Scientist: What surface does this nanobody cover?

Colleague: A largely hydrophobic patch of strands and neighbouring loops, edged with charged residues, on a NusG-like N-terminal domain-containing protein from Pseudomonadota. Every structure and binding outcome here is computed, and none is measured.

Scientist: The target sequence is: MTMEWYVIHAYSGYENKVREALMERIERFSMEDNFSEILIPSEEVVELRGGQEKRIQRKFFPGYVLVKMELNDSTWHLVKDTPRVMGFIGGSKINLSP

The starting nanobody is: QVQLQESGGGLVQAGGSLRLSCAKSGRGYTILVMGWFRQAPGKEREFVAAIIWSIGRTNYADSVKGRFTILRDKGMNTAYLQMNSLEPEDTAVYYCAALLSDLDSGKSQLFWGQGTQVTVSS

Co-folded model of the target and the binder:
Amino acid sequence: MTMEWYVIHAYSGYENKVREALMERIERFSMEDNFSEILIPSEEVVELRGGQEKRIQRKFFPGYVLVKMELNDSTWHLVKDTPRVMGFIGGSKINLSP
Amino acid sequence: QVQLQESGGGLVQAGGSLRLSCAKSGRGYTILVMGWFRQAPGKEREFVAAIIWSIGRTNYADSVKGRFTILRDKGMNTAYLQMNSLEPEDTAVYYCAALLSDLDSGKSQLFWGQGTQVTVSS
């Protein structure tokens, strides 16, 4: 079927942990062919702290993660059951669009 | 080639309004997020506003909430930043930013416009 982009609502401040958990679960359940990219809308900023460069991720949308995936019952449950994921944005699982 | 075509900047008196636009051109990409950052002389670039293209959800820096509105026209692949009640502190170069996904590779990338000067005088 077709991969599309979906918007995932996650607990604010946990976006990176959600991405890590999704990646682990995709591998564990052997669904790599159903997912393409997991993206946190952000930029990387370099700051000086105490005279040292520090890389800081600056998120455009706290609480949101974008996922390119093939949506079906199995992938929907994989995402929905991931810790700190509240759900898909945009309606029912059947009518979600990118 | 992907390009972000910016327009709408200029000089305006305090209390005035400007509308910036940013049009994405080129094939082979889908728009995930569009937004604006700004940079005043001697300061770090700061986030202003962004919109998630598919669902229309917006996010604003606290300093512009209530004064600025980001809008999208999906048919024209264009985002607009309506800036009302402008203050001298809003003076900066405004950069359009777009998070795009390559339809062939699926890889996402952040693209930047060339920047548009906005000057707010007293």
């Amino acid at each position: 079927m077709t991969m599309e982009w979906y918007v995932i609502h996650a607990y604010s401040g946990y976006e990176n942990k959600v991405r890590e958990a999704l990646m682990e679960r995709i591998e564990r359940f052997s669904m790599e062919d159903n997912f393409s990219e997991i993206l946190i809308p952000s930029e990387e900023v370099v700051e000086l702290r105490g005279g040292q460069e520090k890389r800081i991720q600056r998120k455009f949308f706290p609480g949101y993660v974008l996922v390119k995936m093939e949506l079906n019952d199995s992938t929907w449950h994989l995402v929905k059951d991931t810790p700190r994921v509240m759900g898909f944005i945009g309606g029912s699982k059947i009518n979600l669009s990118p | 080639q992907v390009q972000l075509q910016e327009s709408g900047g200029g000089l305006v008196q305090a209390g005035g309004s400007l509308r910036l636009s940013c049009a994405k051109s080129g094939r082979g990409y889908t728009i995930l997020v569009m937004g604006w950052f700004r940079q005043a002389p001697g300061k770090e670039r700061e986030f202003v506003a962004a919109i998630i293209w598919s669902i229309g959800r917006t996010n604003y820096a606290d300093s512009v909430k209530g004064r600025f509105t980001i809008l999208r026209d999906k048919g024209m692949n264009t985002a607009y930043l309506q800036m009302n009640s402008l203050e001298p502190e809003d003076t900066a170069v405004y950069y359009c930013a777009a998070l795009l996904s390559d339809l062939d590779s699926g890889k996402s990338q952040l693209f930047w416009g060339q920047g548009t000067q906005v000057t707010v005088s007293s």

Numbering runs sequentially along each chain, without an antibody scheme. In the binder, CDR1's L32 rests on target W5 and L66, while CDR3's G106 grazes target W5, S36, E37 and K68. Assume L32V+G106T is introduced. Is binding predicted to drop?

Colleague: No, it's predicted to stay about level, so the starting design remains the parent, the best so far. V32 meets target W5 and L39, and T106 meets target S36. Binder S101 loses its hydrogen bond to target W5, so gains and losses may cancel.

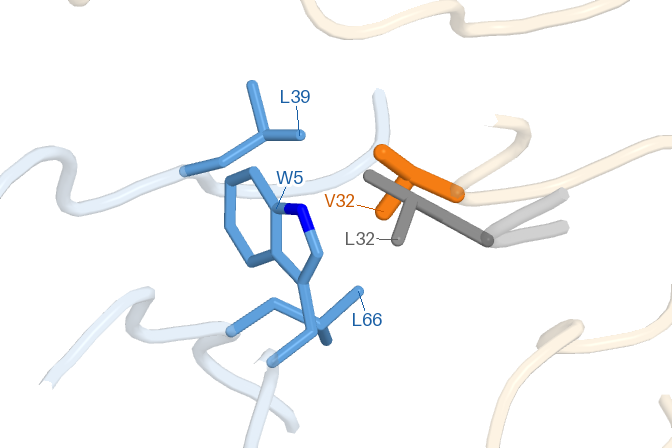
L32V beside target W5, L39 and L66, with the old side chain gray, the new one orange and the target's residues blue. Each close-up shows one of several predicted models, with close polar atoms joined by dashes; the text follows the consensus of the predictions, so the two can differ.

Scientist: Binder R57 in CDR2 lies against target Y64, and S101 in CDR3 against target W5, each hydrogen-bonding to its partner. Is it true that R57P+S101F would leave binding unaffected?

Colleague: No, predicted binding falls sharply. No reliable bound arrangement emerges. Proline may distort CDR2, or phenylalanine may crowd the tryptophan.

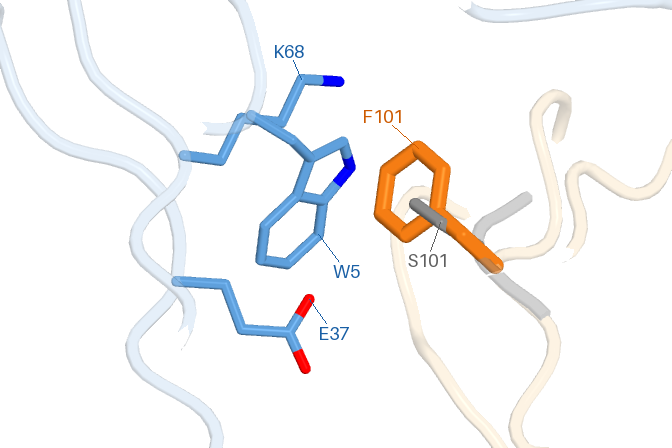
S101F with target W5, E37 and K68.

Scientist: Binder N59 hydrogen-bonds to the backbone of target F60 and touches F61, while binder L103 has no lasting contact. Does N59L+L103W hurt binding?

Colleague: Yes, it's predicted to hurt. L59 still touches target F61, W103 finds no steady partner, and binder V33 loses target P41. Leucine's side chain cannot make the backbone hydrogen bond, which plausibly contributes.

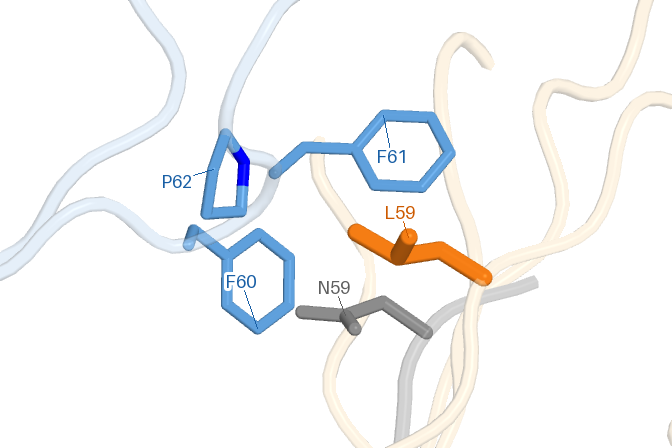
N59L with target F60, F61 and P62.

Scientist: CDR2's I52 nestles among target V7, F61 and Y64. If the binder carried I52M+L103Y, again changing the unengaged L103, would binding get stronger?

Colleague: No, it's expected to stay about the same, and the parent stands. M52 keeps those partners and adds target L66, while Y103 stays unengaged. Binder V33 loses target P41 and binder I55 loses target I89, perhaps offsetting methionine's longer reach.

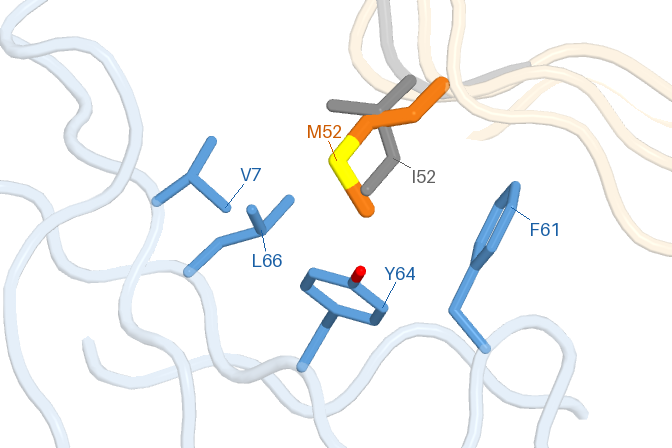
I52M with target V7, F61, Y64 and L66.

Scientist: CDR1's V33 sits against target P41 and F61, and binder G106 only skims the surface. How would V33L+G106N change the interaction?

Colleague: It's predicted to strengthen it, and this variant becomes the parent. L33 also reaches target F60, and N106 hydrogen-bonds to target K68. Binder E44 is no longer close to the like-charged target E47, though binder L99 eases off target P41. Fuller hydrophobic packing and the new polar contact could both help, but neither is isolated.

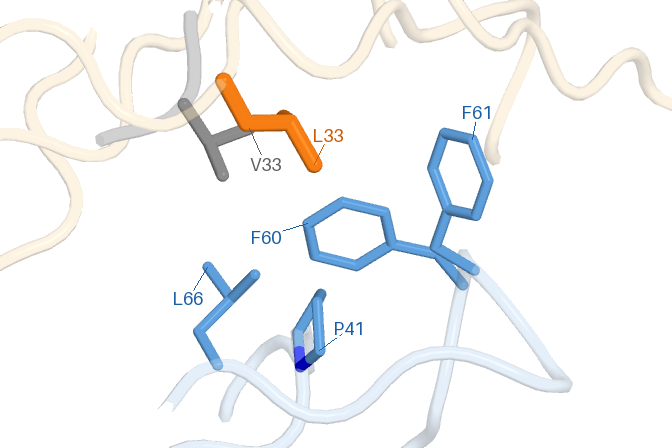
V33L with target P41, F60, F61 and L66.

Scientist: Binder S101 still bonds to target W5, and binder S108 hydrogen-bonds to target E37 and touches L39. Assume S101F+S108K is introduced. Is binding predicted to drop?

Colleague: Yes, it's predicted to drop steeply, with no dependable placement on the target. Both variants containing S101F fare badly, suggesting crowding beside the tryptophan, although each carries another substitution.

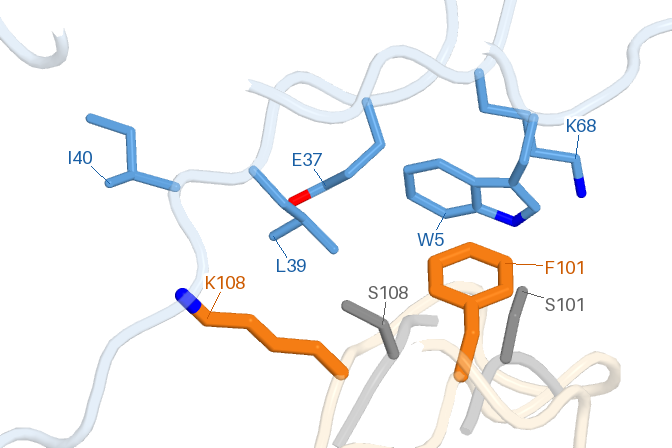
S101F+S108K with target W5, E37, L39, I40 and K68.

Scientist: In this parent, binder S54 touches target I94, and N106 has its bond to target K68. Is it true that S54E+N106L would leave binding unaffected?

Colleague: No, modelled binding drops greatly. E54 has no steady contact, and L106 only brushes target S36, E37 and K68. Leucine cannot hydrogen-bond to that polar patch, which may explain part of the loss.

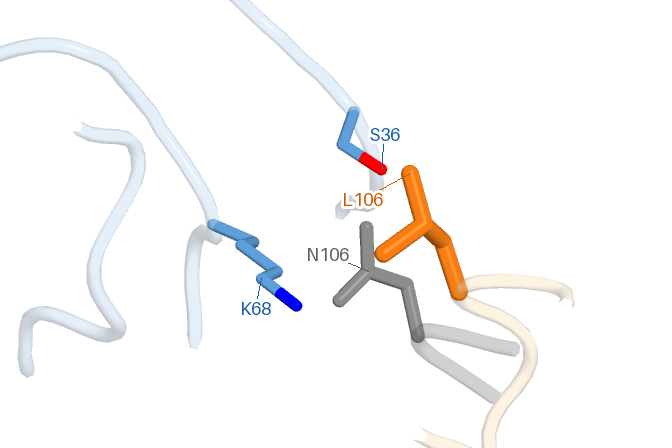
N106L with target S36 and K68.

Scientist: In CDR1, T30 touches target I94, and L32 lies against target W5, L66 and I94. Does T30V+L32H hurt binding?

Colleague: Yes, badly, in the prediction. The complex is too uncertain to read contacts from, but polar histidine may be a poor match for leucine's hydrophobic seat.

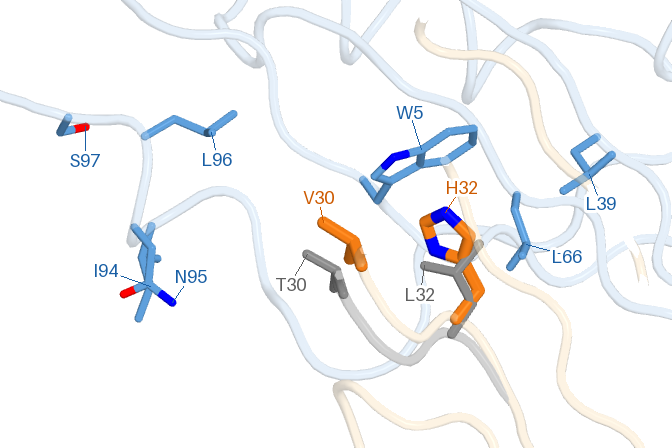
T30V+L32H with target W5, L39, L66, I94, N95, L96 and S97.

Scientist: CDR3's L110 leans on target E43, and S101 bonds to target W5. If the binder carried S101A+L110Y, would binding get stronger?

Colleague: No, it's predicted to weaken greatly instead. A101 touches the tryptophan without the hydrogen bond, and Y110 merely grazes target P41 and F60. Binder L33 and A50 lose target F60, and binder F37 loses target E43, so the bulky tyrosine may be prying that region apart.

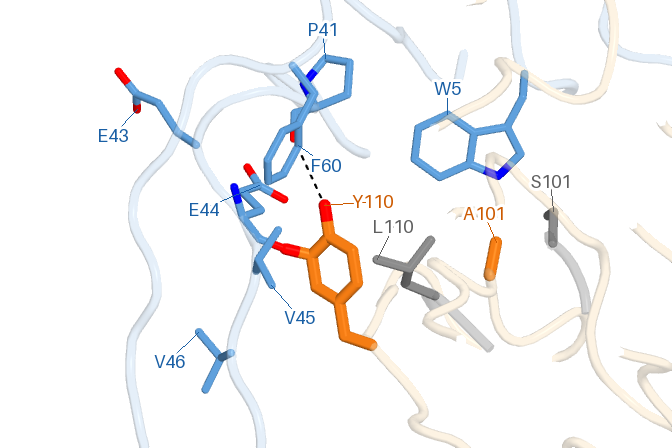
S101A+L110Y with target W5, P41, E43, E44, V45, V46 and F60.

Scientist: Binder Y29 scarcely reaches target S97, while N59 holds the target's F60 backbone and touches F61. How would Y29N+N59L change the interaction?

Colleague: It's predicted to weaken it severely, leaving no trustworthy complex. That fits a useful backbone bond from N59, though the larger loss this time could reflect Y29N or the different parent.

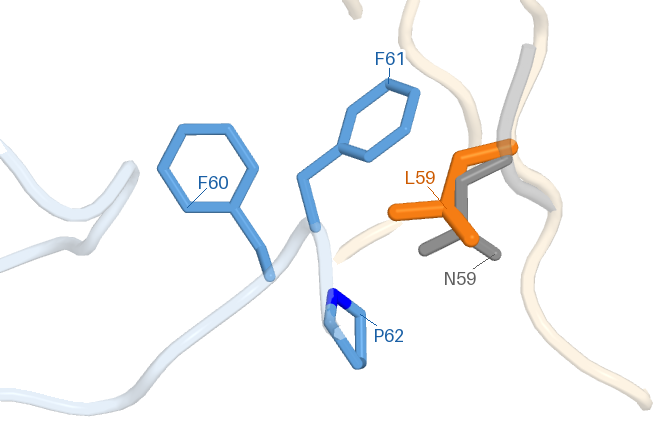
N59L, laid onto the earlier design's pose, with target F60, F61 and P62.

Scientist: Binder R57 lies along target F61 and Y64, hydrogen-bonding to the latter. Binder S108 bonds to target E37 and touches L39. Assume R57I+S108G is introduced. Is binding predicted to drop?

Colleague: No, it's predicted to rise, and this variant becomes the parent. I57 keeps both aromatic partners without the hydrogen bond, G108 only skims target E37 and L39, and binder N106 gains a hydrogen bond to target S36. Isoleucine may suit the rings better than a flexible, charged arginine, or glycine may let CDR3 settle.

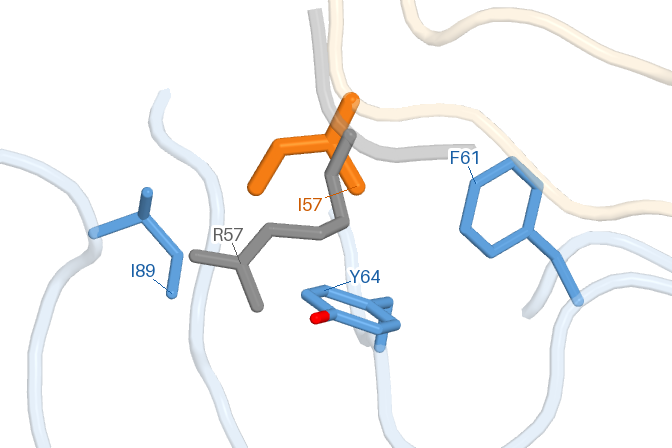
R57I with target F61, Y64 and I89.

Scientist: Binder L33 spans target P41, F60 and F61, and binder T58 just brushes that last ring. Is it true that L33V+T58N would leave binding unaffected?

Colleague: No, computed binding drops. V33 falls short of target F60, and N58 remains peripheral. Binder A50 and I57 lose target F60 and F61 respectively, although binder R45, L99 and W112 gain contacts elsewhere. This supports leucine's extra reach at 33 without isolating it.

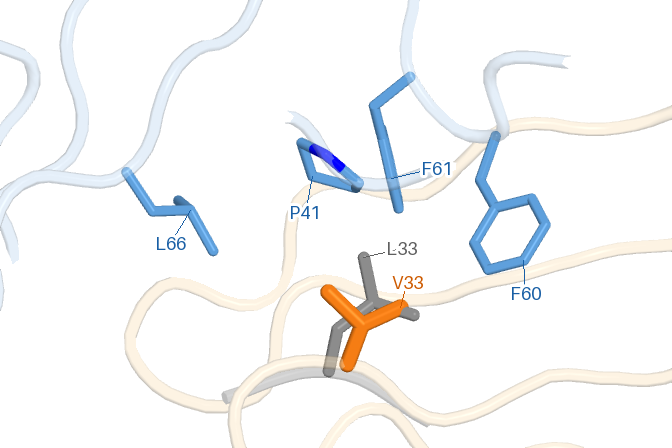
L33V with target P41, F60, F61 and L66.

Scientist: Binder L32 rests on target W5 and L66, and S54 now grazes target V7 and P98. Does L32A+S54F hurt binding?

Colleague: Yes, the predicted loss is large. F54 reaches target W5 and P98, but A32 only skims target L39 and L66. Despite added contacts elsewhere, binder S101 and N106 lose their bonds to target W5 and S36. Alanine probably leaves a gap that phenylalanine doesn't make up for.

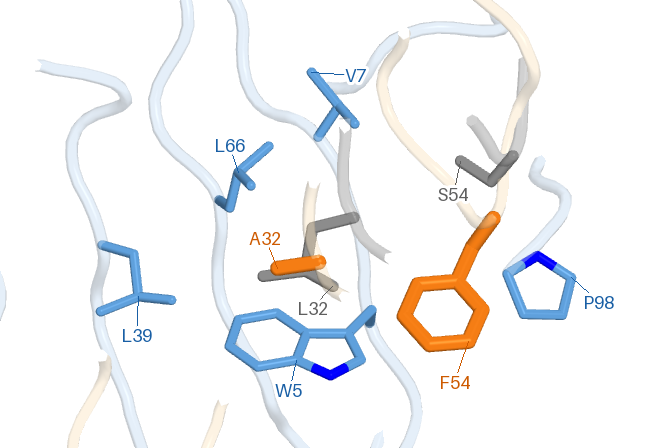
L32A+S54F with target W5, V7, L39, L66 and P98.

Scientist: Binder T58 lightly touches target F61, as CDR3's L99 does target P41 and L66. If the binder carried T58D+L99Y, would binding get stronger?

Colleague: No, it's expected to become much weaker. D58 stays marginal, while Y99 presses against target L39, P41 and F60 and hydrogen-bonds to the S42 backbone. Binder G108 gains a backbone bond to target E37, and N106 loses its bond to target S36. These contacts don't explain so large a drop.

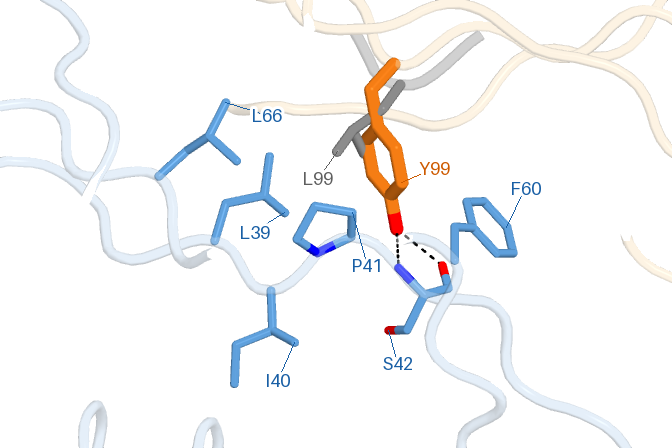
L99Y with target L39, I40, P41, S42, F60 and L66.

Scientist: Binder I51 hardly meets target F61, and S101 has its bond to target W5. How would I51T+S101V change the interaction?

Colleague: It would weaken it greatly, by prediction. T51 stays marginal, V101 touches the tryptophan without bonding, and binder A50 loses target F60. L32V+G106T loses the same bond with little net effect, so valine's bulk or disturbed packing within the nanobody may also matter.

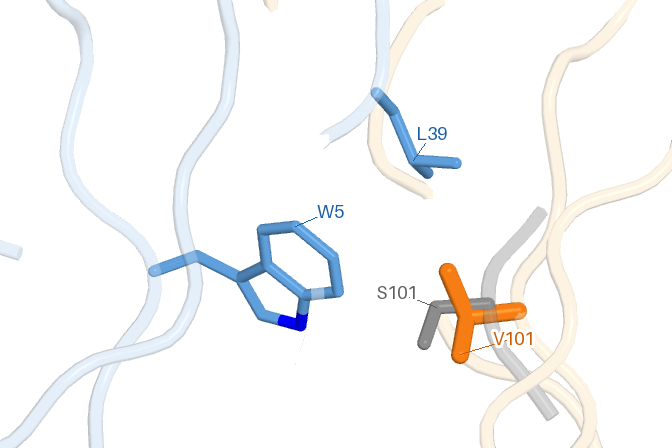
S101V with target W5 and L39.

Scientist: Binder L32 sits on target W5 and L66, and CDR2's A50 on target F60 and F61. Assume L32I+A50P is introduced. Is binding predicted to drop?

Colleague: Yes, it's predicted to drop a long way. I32 keeps only target W5, P50 keeps both rings, and binder N106 loses its bond to target S36. Since the similarly branched valine is tolerated at 32 in an earlier variant, backbone strain from proline is a reasonable suspect.

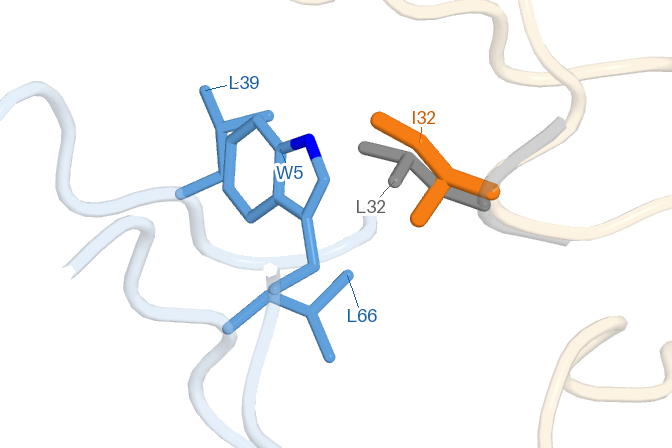
L32I with target W5, L39 and L66.

Scientist: Binder L33 covers target P41, F60 and F61, and CDR2's I55 covers target V7 and I89. Is it true that L33Q+I55G would leave binding unaffected?

Colleague: No, predicted binding falls steeply, and no convincing complex forms. Making one hydrophobic side chain polar and removing another probably strips away important packing.

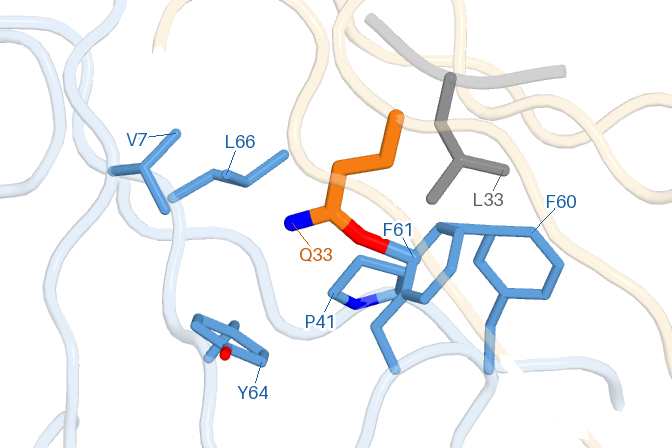
L33Q with target V7, P41, F60, F61, Y64 and L66.

Scientist: Binder L33 has those same partners, and L110 lies against target E43 and F60. Does L33K+L110R hurt binding?

Colleague: Yes, it's predicted to hurt severely, with the binder's placement unresolved. Arginine might in principle pair with the glutamate, but burying charges beside the target's phenylalanines is likely costly.

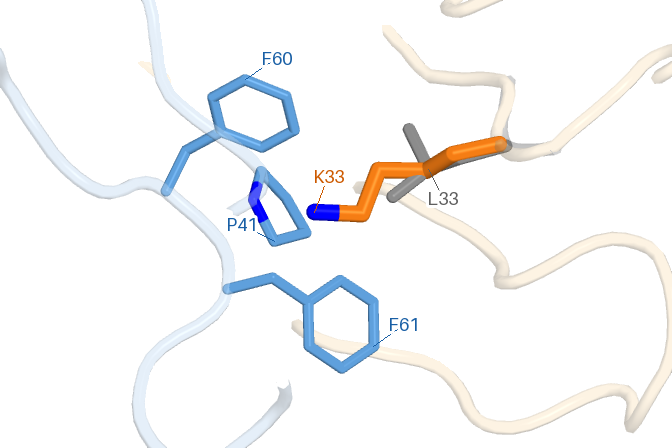
L33K, laid onto the earlier design's pose, with target P41, F60 and F61.

Scientist: Which design comes out best overall?

Colleague: The parent carrying V33L+R57I+G106N+S108G. It's predicted to bind far better than the start, with a confidently modelled interface. Its sequence is: QVQLQESGGGLVQAGGSLRLSCAKSGRGYTILLMGWFRQAPGKEREFVAAIIWSIGITNYADSVKGRFTILRDKGMNTAYLQMNSLEPEDTAVYYCAALLSDLDSNKGQLFWGQGTQVTVSS

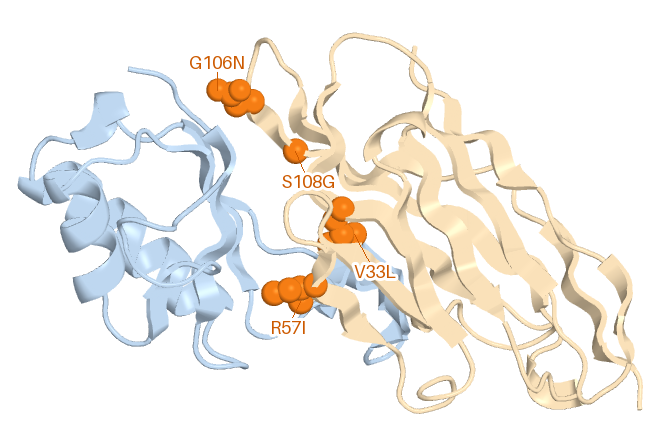
The whole final complex, with the target pale blue, the binder pale orange and the side chains that differ from the start as orange spheres.

Scientist: So what does this target want from a binder?

Colleague: The predictions favor hydrophobic cover for target F60, F61 and Y64, supplied by binder L33, A50, I52, I57 and L110, with framework F37 and F47. Binder L32 extends that cover over target W5 and L66, and I55 over target V7 and I89.

Around it, they favor compact polar side chains: binder N59 at the target's F60 backbone, S101 at target W5, and N106 at target S36 and K68, with glycine nearby at binder position 108. Framework R45 forms a salt bridge with target E43.

Because the substitutions come in pairs, individual preferences remain inferences. Still, the predictions disfavor variants with polar or charged residues at binder positions 32 and 33, alanine at 32, leucine at 59 or 106, proline at 50 or 57, or nonpolar replacements for S101. Added aromatic bulk at 54, 99 or 110 also accompanies large predicted losses, even where it creates new contacts.